User: The target is the bacterial addiction module toxin RelE, and the binder is a nanobody. How does the starting design sit on it?

Target sequence: MDVVLSKNATKQFNRLPKTEQSKIRKKLIILKEDPYSGKQLSGNLNGLFSFKTWPFRIIYEINKKKKRVEVSKIAHRQGAYRN

Starting nanobody: QVQLVESGGGLVQAGGSLRLSCAVSGRISSTYAAGWFRQAPGKEREFVATITGSGSDTLYADSVKGRFTISRDTAKNMVFLQMNSLKIEDTALYYCAVDDRDPGDFYYVWFAFEYWGQGTQVTVSS

Here is the predicted structure of the unmutated complex.
């Protein structure tokens, strides 16, 4: 399944130090192979998933129609669930 | 099935300009996403600029904002990178990449692009 990033998530990724980018890259490759590897969120975050890579979280959804993972945030765990 | 050929690289003095071209050939949709990436010796490949498949939106690395402009000519299947105010730290092998899976308003990171060119060397001297 393809993995694509929102504009915001792309900015967040590109601003990370290279060592953190490498860690996030490995997690995004896992999501390409198994989109359901993350924790499914609930409540007002229903339909979203969170994939941990300390100290960051990858927030994404699965678009079944387009057969892709759509990453909306790559953010520090304290801010990952805020708008 | 898709081939990319970069050109326009070379040696330029700091403060100068170059325009990189990427000729896209083969069986590809008219709405492919495109990007430019670069790799300096001993460093990992890094993001420079991307343009969405629709051509409506662009994104730049902070280090090149205001100096570099990505564009494309869909009728000629060409992708361009206009590089102005070049700095010594812009020295790298520059790659173009495309992806014809319609991403809409989303972006691919460099390792997710399906098709890559072989790169064109840009060397900025003092």
């Amino acid at each position: 399944m393809d993995v694509v990033l929102s504009k915001n998530a792309t900015k967040q990724f590109n601003r990370l130090p290279k060592t953190e980018q490498s860690k996030i890259r490995k997690k995004l490759i896992i999501l390409k192979e198994d989109p359901y590897s993350g924790k499914q969120l609930s409540g007002n975050l229903n339909g979203l998933f969170s994939f941990k890579t300390w100290p960051f979280r990858i927030i994404y959804e699965i678009n079944k129609k387009k057969k892709r993972v759509e990453v909306s945030k790559i953010a520090h765990r304290q801010g990952a669930y805020r708008n | 099935q898709v081939q990319l050929v970069e050109s326009g690289g070379g040696l330029v003095q700091a403060g100068g300009s170059l325009r990189l071209s990427c000729a896209v050939s083969g069986r590809i949709s008219s709405t492919y996403a495109a990007g430019w990436f670069r790799q300096a010796p001993g460093k990992e490949r890094e993001f420079v600029a991307t343009i969405t498949g629709s051509g409506s939106d662009t994104l730049y690395a902070d280090s090149v904002k205001g100096r570099f402009t990505i564009s494309r000519d869909t009728a000629k299947n060409m992708v361009f990178l206009q590089m102005n105010s070049l700095k010594i730290e812009d020295t790298a092998l520059y790659y173009c990449a495309v992806d014809d899976r319609d991403p809409g308003d989303f972006y691919y990171v460099w390792f997710a692009f399906e098709y890559w060119g072989q790169g064109t060397q840009v060397t900025v001297s003092s």

Expert: It has no reliably predicted position, so no contacts can be assigned to it. All structures and outcomes here come from computation, not experiment. Numbering runs sequentially along each chain, without an antibody scheme. Each variant mutates the nanobody and is compared with the incumbent, the best design so far.

User: In CDR3, is Y to F at position 107, with F to Q at position 111, favourable for binding?

Expert: No, it is predicted to be unfavourable. One mutation removes a hydroxyl, and the other trades a ring for a polar amide. Neither design has a dependable pose, so contacts cannot explain the decline.

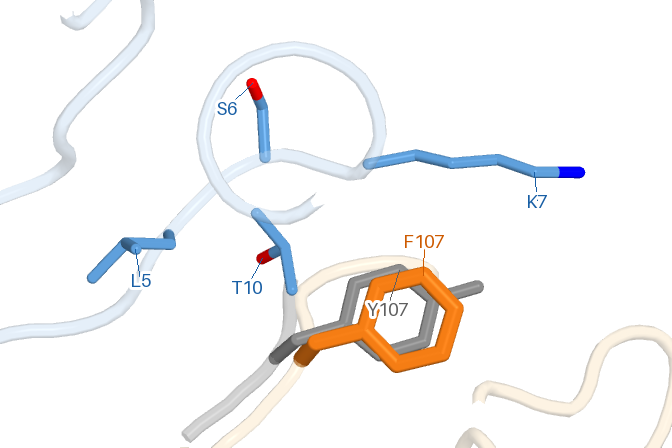
Y to F at position 107 with target L5, S6, K7 and T10, showing the old side chain in gray, the new in orange and target residues in blue. Here and below, any dashes link polar atoms that lie close in one sampled model; the text goes by what most predictions agree on, which may be fewer bonds.

User: True or false: Y to R at position 108, with V to N at position 109, weakens binding.

Expert: False; predicted binding barely shifts. These CDR3 neighbours become more polar, but the nanobody still finds no clear site. The starting design stays.

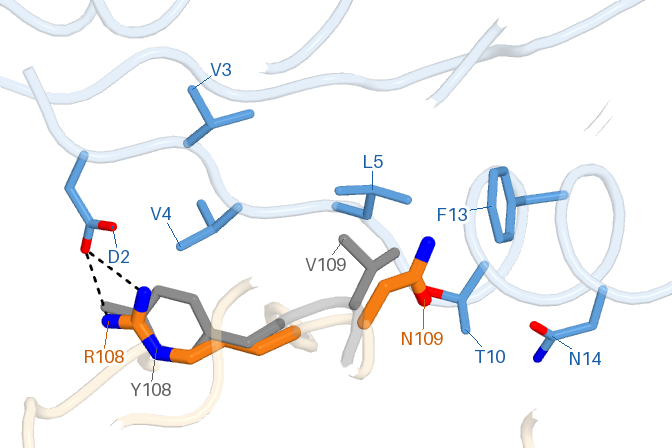
Y to R at position 108 and V to N at position 109, with target D2, V4, L5 and F13.

User: Evaluate D to N at position 57, G to D at position 104 and F to Y at position 111.

Expert: Predicted affinity decreases. CDR2 loses a negative charge, while CDR3 gains one, plus a hydroxyl. Placement remains uncertain, and no single mutation can be blamed.

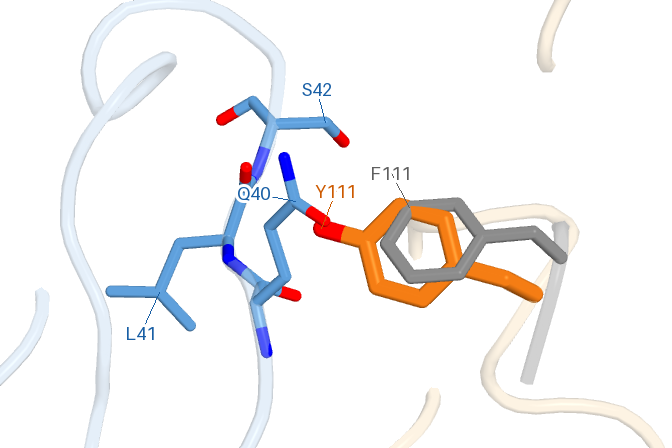
F to Y at position 111 with target Q40, L41 and S42, the old binder overlaid on the new pose.

User: Are D to Q at position 102 and G to R at position 104 favourable together?

Expert: No, the model finds them unfavourable. CDR3 becomes more positive and loses a flexible glycine, with no trustworthy interface to show which matters.

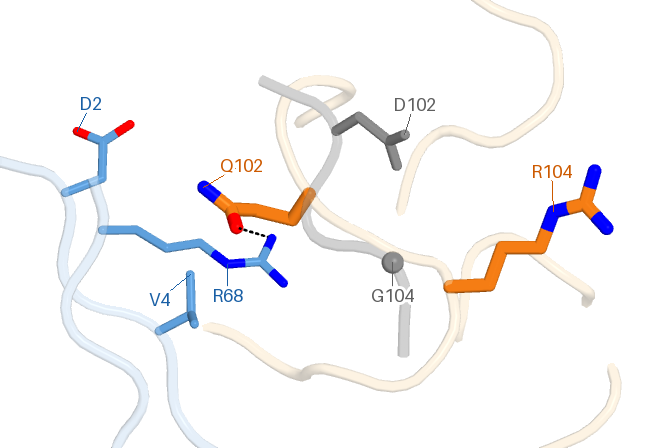
D to Q at position 102 and G to R at position 104, with target D2, V4 and R68.

User: True or false: combining Y to Q at position 107, Y to R at position 108 and F to R at position 111 weakens binding.

Expert: True, predicted binding is weaker. CDR3 gives up aromatic rings, which are useful for burying surface, for flexible polar chains. The pose is still unresolved.

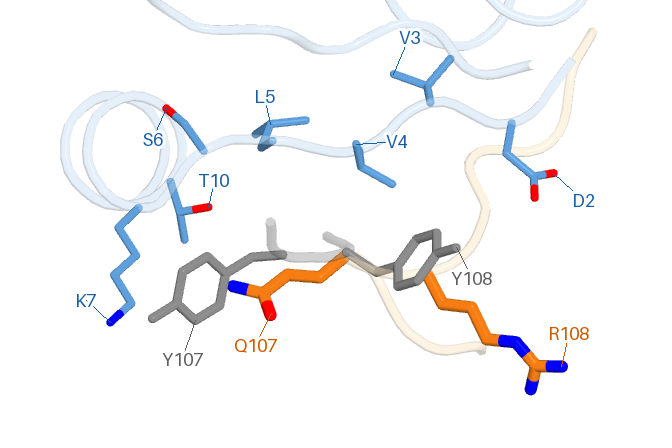
Y to Q at position 107 and Y to R at position 108, with target residues D2 through K7 and T10.

User: What do L to S at position 59 and F to Y at position 111 do to affinity?

Expert: Computed affinity falls. CDR2 loses a hydrophobic side chain and the CDR3 ring gains a hydroxyl, again without a credible pose. Both variants carrying Y111 fare worse, but neither isolates it.

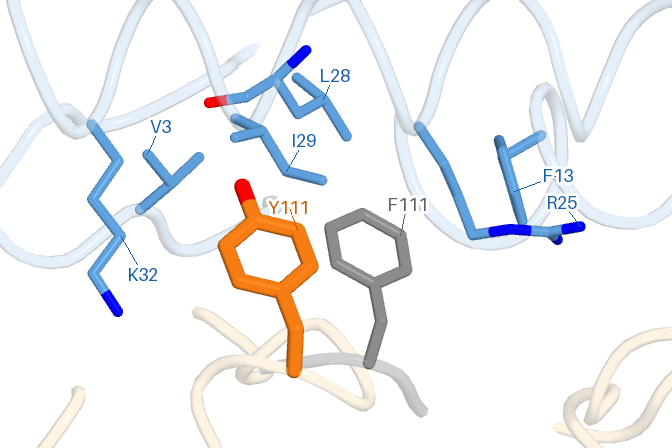
F to Y at position 111, with target F13, R25, L28 and K32.

User: Is it favourable to combine D to I at position 102, P to V at position 103 and Y to L at position 107?

Expert: No, the prediction is unfavourable. These aliphatic side chains in CDR3 do not give the nanobody a definite place to sit.

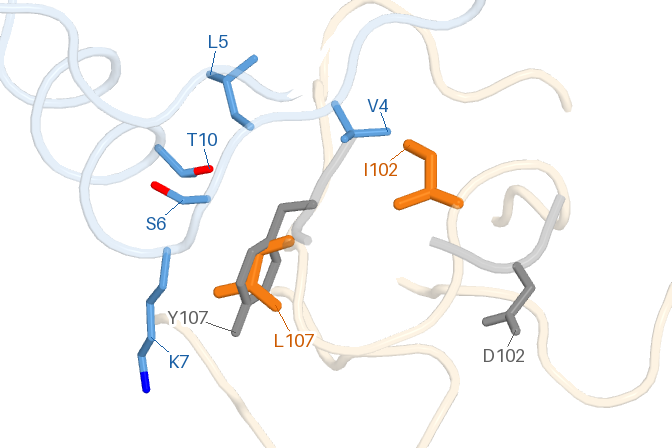
D to I at position 102 and Y to L at position 107, with target V4, L5, K7 and T10.

User: True or false: P to G at position 103, W to L at position 110 and F to H at position 111 weaken binding.

Expert: True, according to the model. CDR3 becomes more flexible and loses aromatic bulk. Either could matter, but there are no firm contacts to judge by.

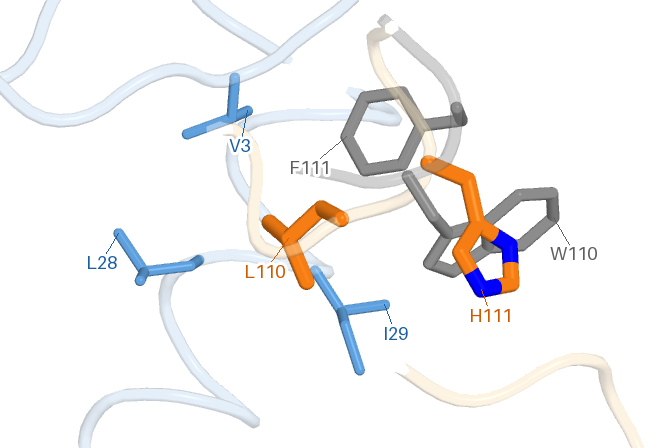
W to L at position 110 and F to H at position 111 with target V3, L28 and I29, the old binder overlaid on the new pose.

User: Evaluate D to W at position 102 alone.

Expert: Predicted affinity decreases. A large ring replaces a small acidic side chain in CDR3, and placement stays uncertain. Q and I here also appear in poorer variants, so aspartate may be useful, for reasons these models do not reveal.

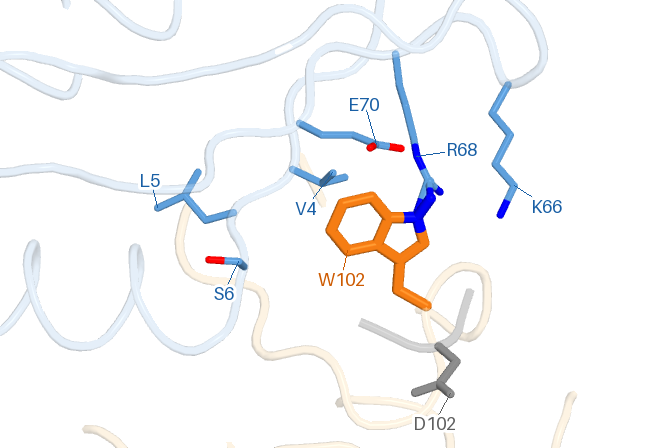
D to W at position 102 with target V4, K66, R68 and E70, the old binder overlaid on the new pose.

User: Would P to L at position 103, F to G at position 106 and Y to P at position 108 be favourable?

Expert: No, they are predicted to be unfavourable. CDR3 loses rings and has its backbone constraints rearranged, without settling on the target.

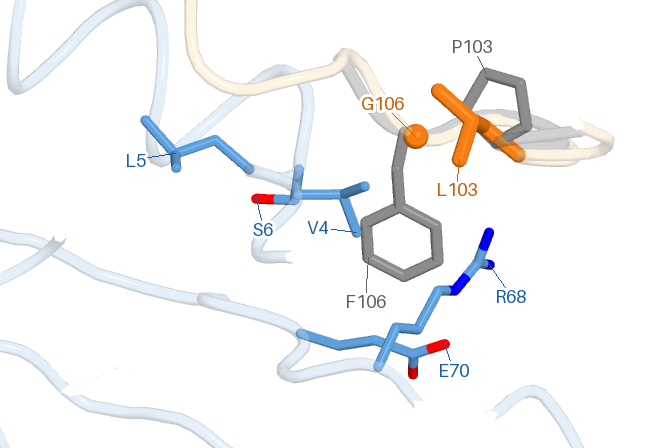
P to L at position 103 and F to G at position 106, with target V4, L5, R68 and E70.

User: True or false: P to I at position 103 alone weakens binding.

Expert: False; computed binding is about the same. Replacing this CDR3 proline with a branched hydrophobic residue yields no convincing pose. The starting design remains the incumbent.

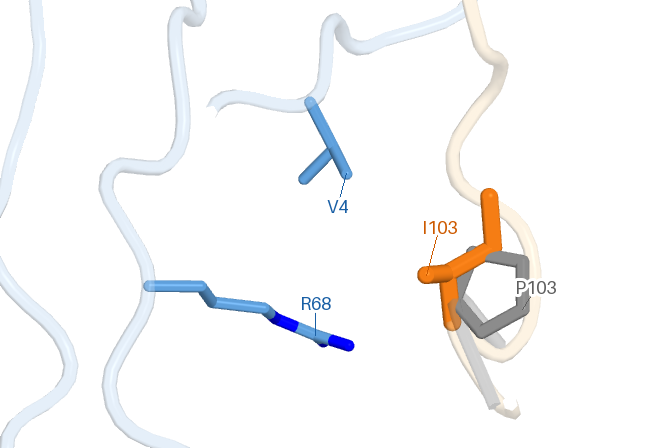
P to I at position 103, with target V4 and R68.

User: Evaluate P to I at position 103 together with F to Y at position 106 and V to L at position 109.

Expert: Predicted affinity increases greatly, and this variant becomes the incumbent. The previously unplaced CDR3 now has a defined site. Its I103 rests against target V4, a hydrophobic strand residue. Its Y106 lies across target V4, L5, S6, R68 and E70, and hydrogen bonds to E70. Its L109 meets target L5 and the helix residue F13.

The chemistry plausibly suits a hydrophobic patch with a charged rim: aliphatic side chains cover the patch, while tyrosine offers both a ring and a hydroxyl. I103 alone makes no clear difference, so at least one other mutation is needed, but the credit cannot be divided further.

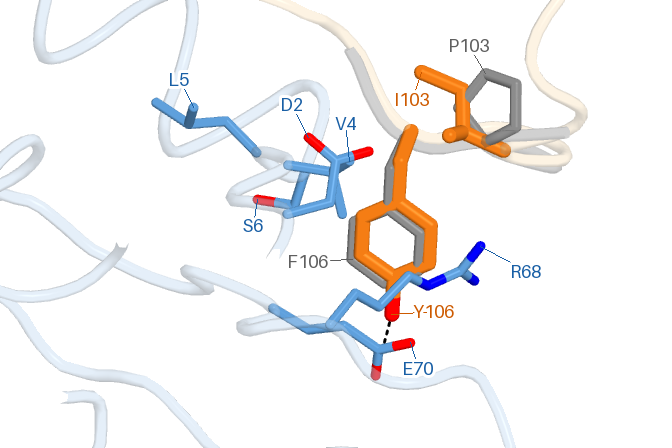
P to I at position 103 and F to Y at position 106, with target V4, L5, S6, R68 and E70.

User: Is D to S at position 57, with E to K at position 114, favourable?

Expert: Yes, it is predicted to be favourable, and both mutations carry forward. In CDR2, D57 forms a salt bridge with target K7, whereas S57 makes a hydrogen bond to it. Position 114, in CDR3, has no persistent target contact either way.

Elsewhere, nanobody R101 gains contact with target D2 as nanobody Y108 loses it, and R101 also comes near the similarly charged target K32. The salt bridge to K7 is apparently dispensable, but these mixed changes do not clearly explain the gain or say which mutation supplies it.

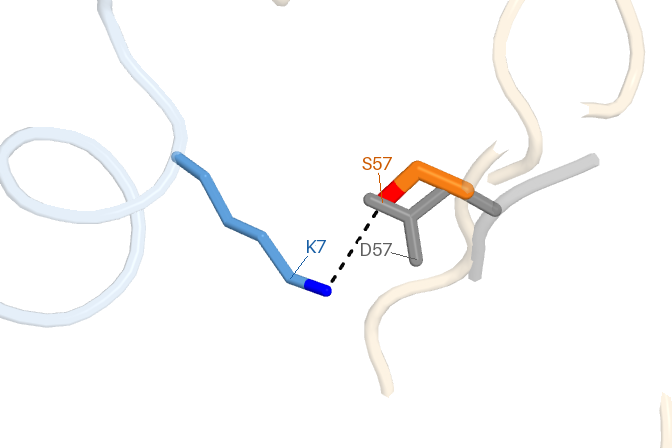
D to S at position 57, with target K7.

User: True or false: R to N at position 101, Y to N at position 106 and Y to D at position 107 weaken binding.

Expert: True, predicted binding is far weaker, and the defined pose disappears. In the incumbent's CDR3, R101 forms a salt bridge with target D2, and Y106 covers the V4 region and bonds to E70. Y107 pairs its backbone with target L5 and contacts S6, K7 and T10. Short polar replacements probably cannot cover that surface, and asparagine lacks the charge to pair with D2. The individual costs are unknown.

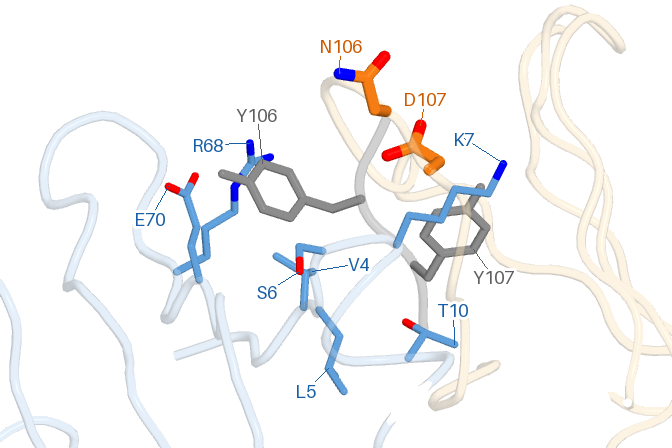
Y to N at position 106 and Y to D at position 107 with target L5, K7, T10 and E70, the variant overlaid on the earlier pose.

User: Evaluate T to I at position 58, L to F at position 59 and Y to A at position 107.

Expert: Modelled affinity drops sharply, and no reliable pose survives. In the incumbent's CDR2, T58 only grazes target K7, while L59 lies against the helix at K7, T10 and K11. CDR3's Y107 also touches K7 and T10. Alanine could still make a backbone hydrogen bond, so the lost ring, crowding from F59, or both may be responsible.

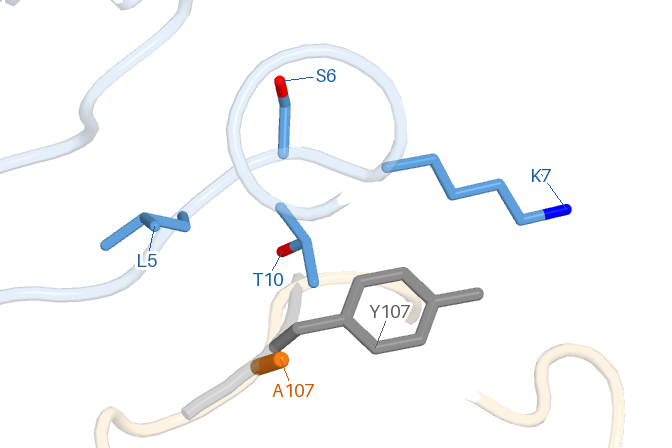
Y to A at position 107, with target L5, S6, K7 and T10.

User: Is T to N at position 52 favourable?

Expert: Yes, the prediction is favourable, making this the new incumbent. Neither residue at this CDR2 position keeps a steady contact with the target. Elsewhere, nanobody Y108 regains target D2 and L109 reaches target T10. Nanobody R101 loses its packing against D2, though their salt bridge remains, and Y107 loses target S6. The benefit is presumably indirect, perhaps through how the loops settle.

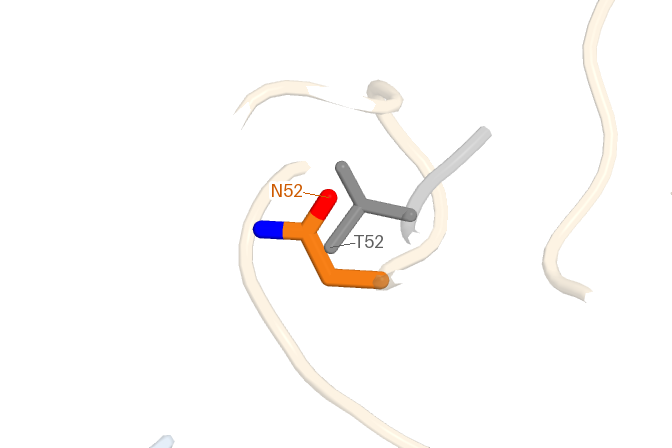
T to N at position 52, with no target residue close enough to be drawn.

User: True or false: I to P at position 103, with Y to F at position 106, weakens binding.

Expert: True, predicted binding weakens, although the nanobody stays docked. Where I103 sits against target V4, proline only brushes V4 and R68. F106 retains target V4, L5, S6 and E70, but loses R68 and has no hydroxyl to bond with E70. Regained contacts between nanobody R101 and target D2, and nanobody Y107 and target S6, do not compensate. Looser packing and the missing hydrogen bond may both contribute. The incumbent stays.

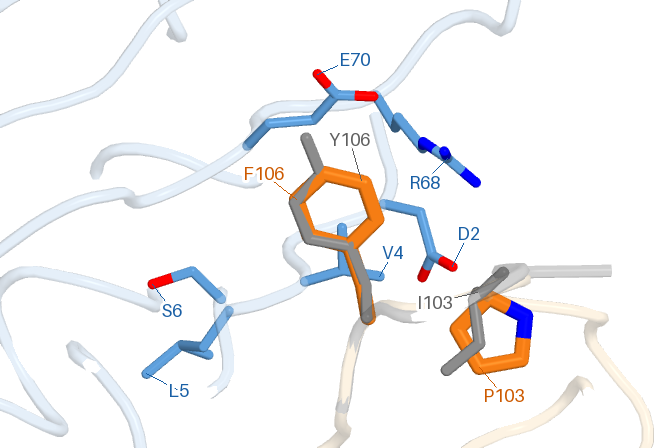
I to P at position 103 and Y to F at position 106, with target V4, R68 and E70.

User: Evaluate L to F at position 109.

Expert: Predicted affinity decreases greatly. L109 fits against target L5, T10 and F13, where strand meets helix, and with phenylalanine the pose becomes unreliable. Both residues are hydrophobic, so the likely problem is that the larger, rigid ring does not fit.

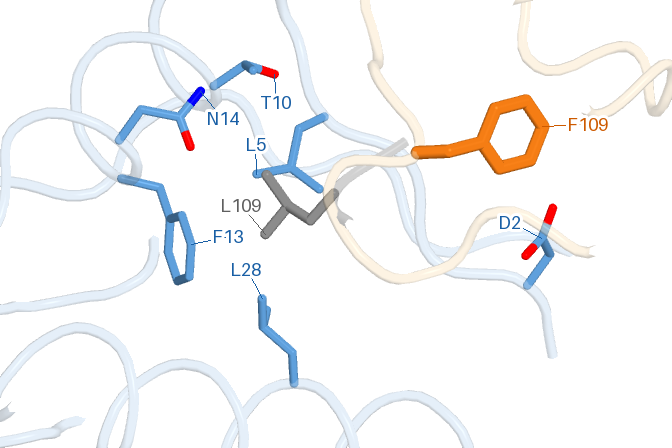
L to F at position 109 with target L5, T10 and F13, the variant overlaid on the earlier pose.

User: Is I to L at position 103 favourable?

Expert: No, it is predicted to be strongly unfavourable. Leucine only skims target V4 and R68, replacing isoleucine's firmer contact with V4. Nanobody Y106 also loses target R68, and Y108 loses target D2. Moving nanobody R101 away from target K32 does not offset this.

Isoleucine branches nearer the backbone, which may suit both V4 and the loop's shape. Proline also loosens the V4 contact in a variant that suffers less, so that contact alone cannot explain the size of this drop.

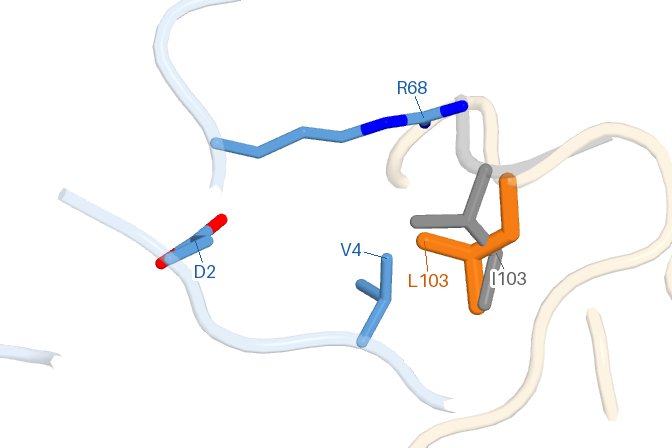
I to L at position 103, with target D2, V4 and R68.

User: Which design is best overall?

Expert: The incumbent carrying N52, S57, I103, Y106, L109 and K114. It is predicted to bind far better than the start, with a confidently modelled interface.

Its sequence: QVQLVESGGGLVQAGGSLRLSCAVSGRISSTYAAGWFRQAPGKEREFVATINGSGSSTLYADSVKGRFTISRDTAKNMVFLQMNSLKIEDTALYYCAVDDRDIGDYYYLWFAFKYWGQGTQVTVSS

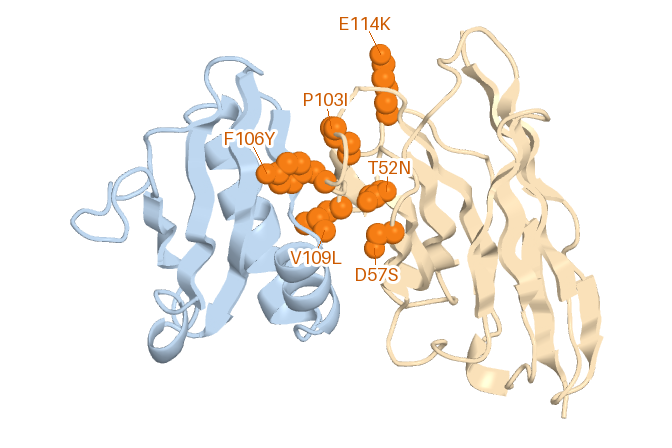
The whole final complex, with the target pale blue, the binder pale orange and side chains differing from the start as orange spheres.

User: What does this target want from a binder?

Expert: The predictions favor a CDR3 fitted closely to the target's first strand and adjoining helix. They favor isoleucine at binder position 103 against target V4, tyrosine at 106 to cover that strand and hydrogen bond to E70, and leucine at 109 against L5, T10 and F13. Binder Y107 adds backbone pairing with target L5 and contact with K7 and T10.

Around that core, binder R101 and Y108 offer a positive charge and a hydrogen bond to target D2. Binder W110 and F111 lay rings against target R25, with F111 also touching F13, and the D102 backbone bonds to target R68. Along the helix, small polar S57 meets target K7, aliphatic L59 covers K7, T10 and K11, and framework F47 and D62 engage target N14 and R15. These supporting roles rest mostly on modelled contacts rather than isolated mutations. Asparagine is favored at binder position 52 despite making no lasting contact.

The predictions argue against leucine at 103, phenylalanine at 109 and, less specifically, combinations that strip the rings from 106 or 107. On this surface, side-chain shape appears to matter as much as hydrophobicity.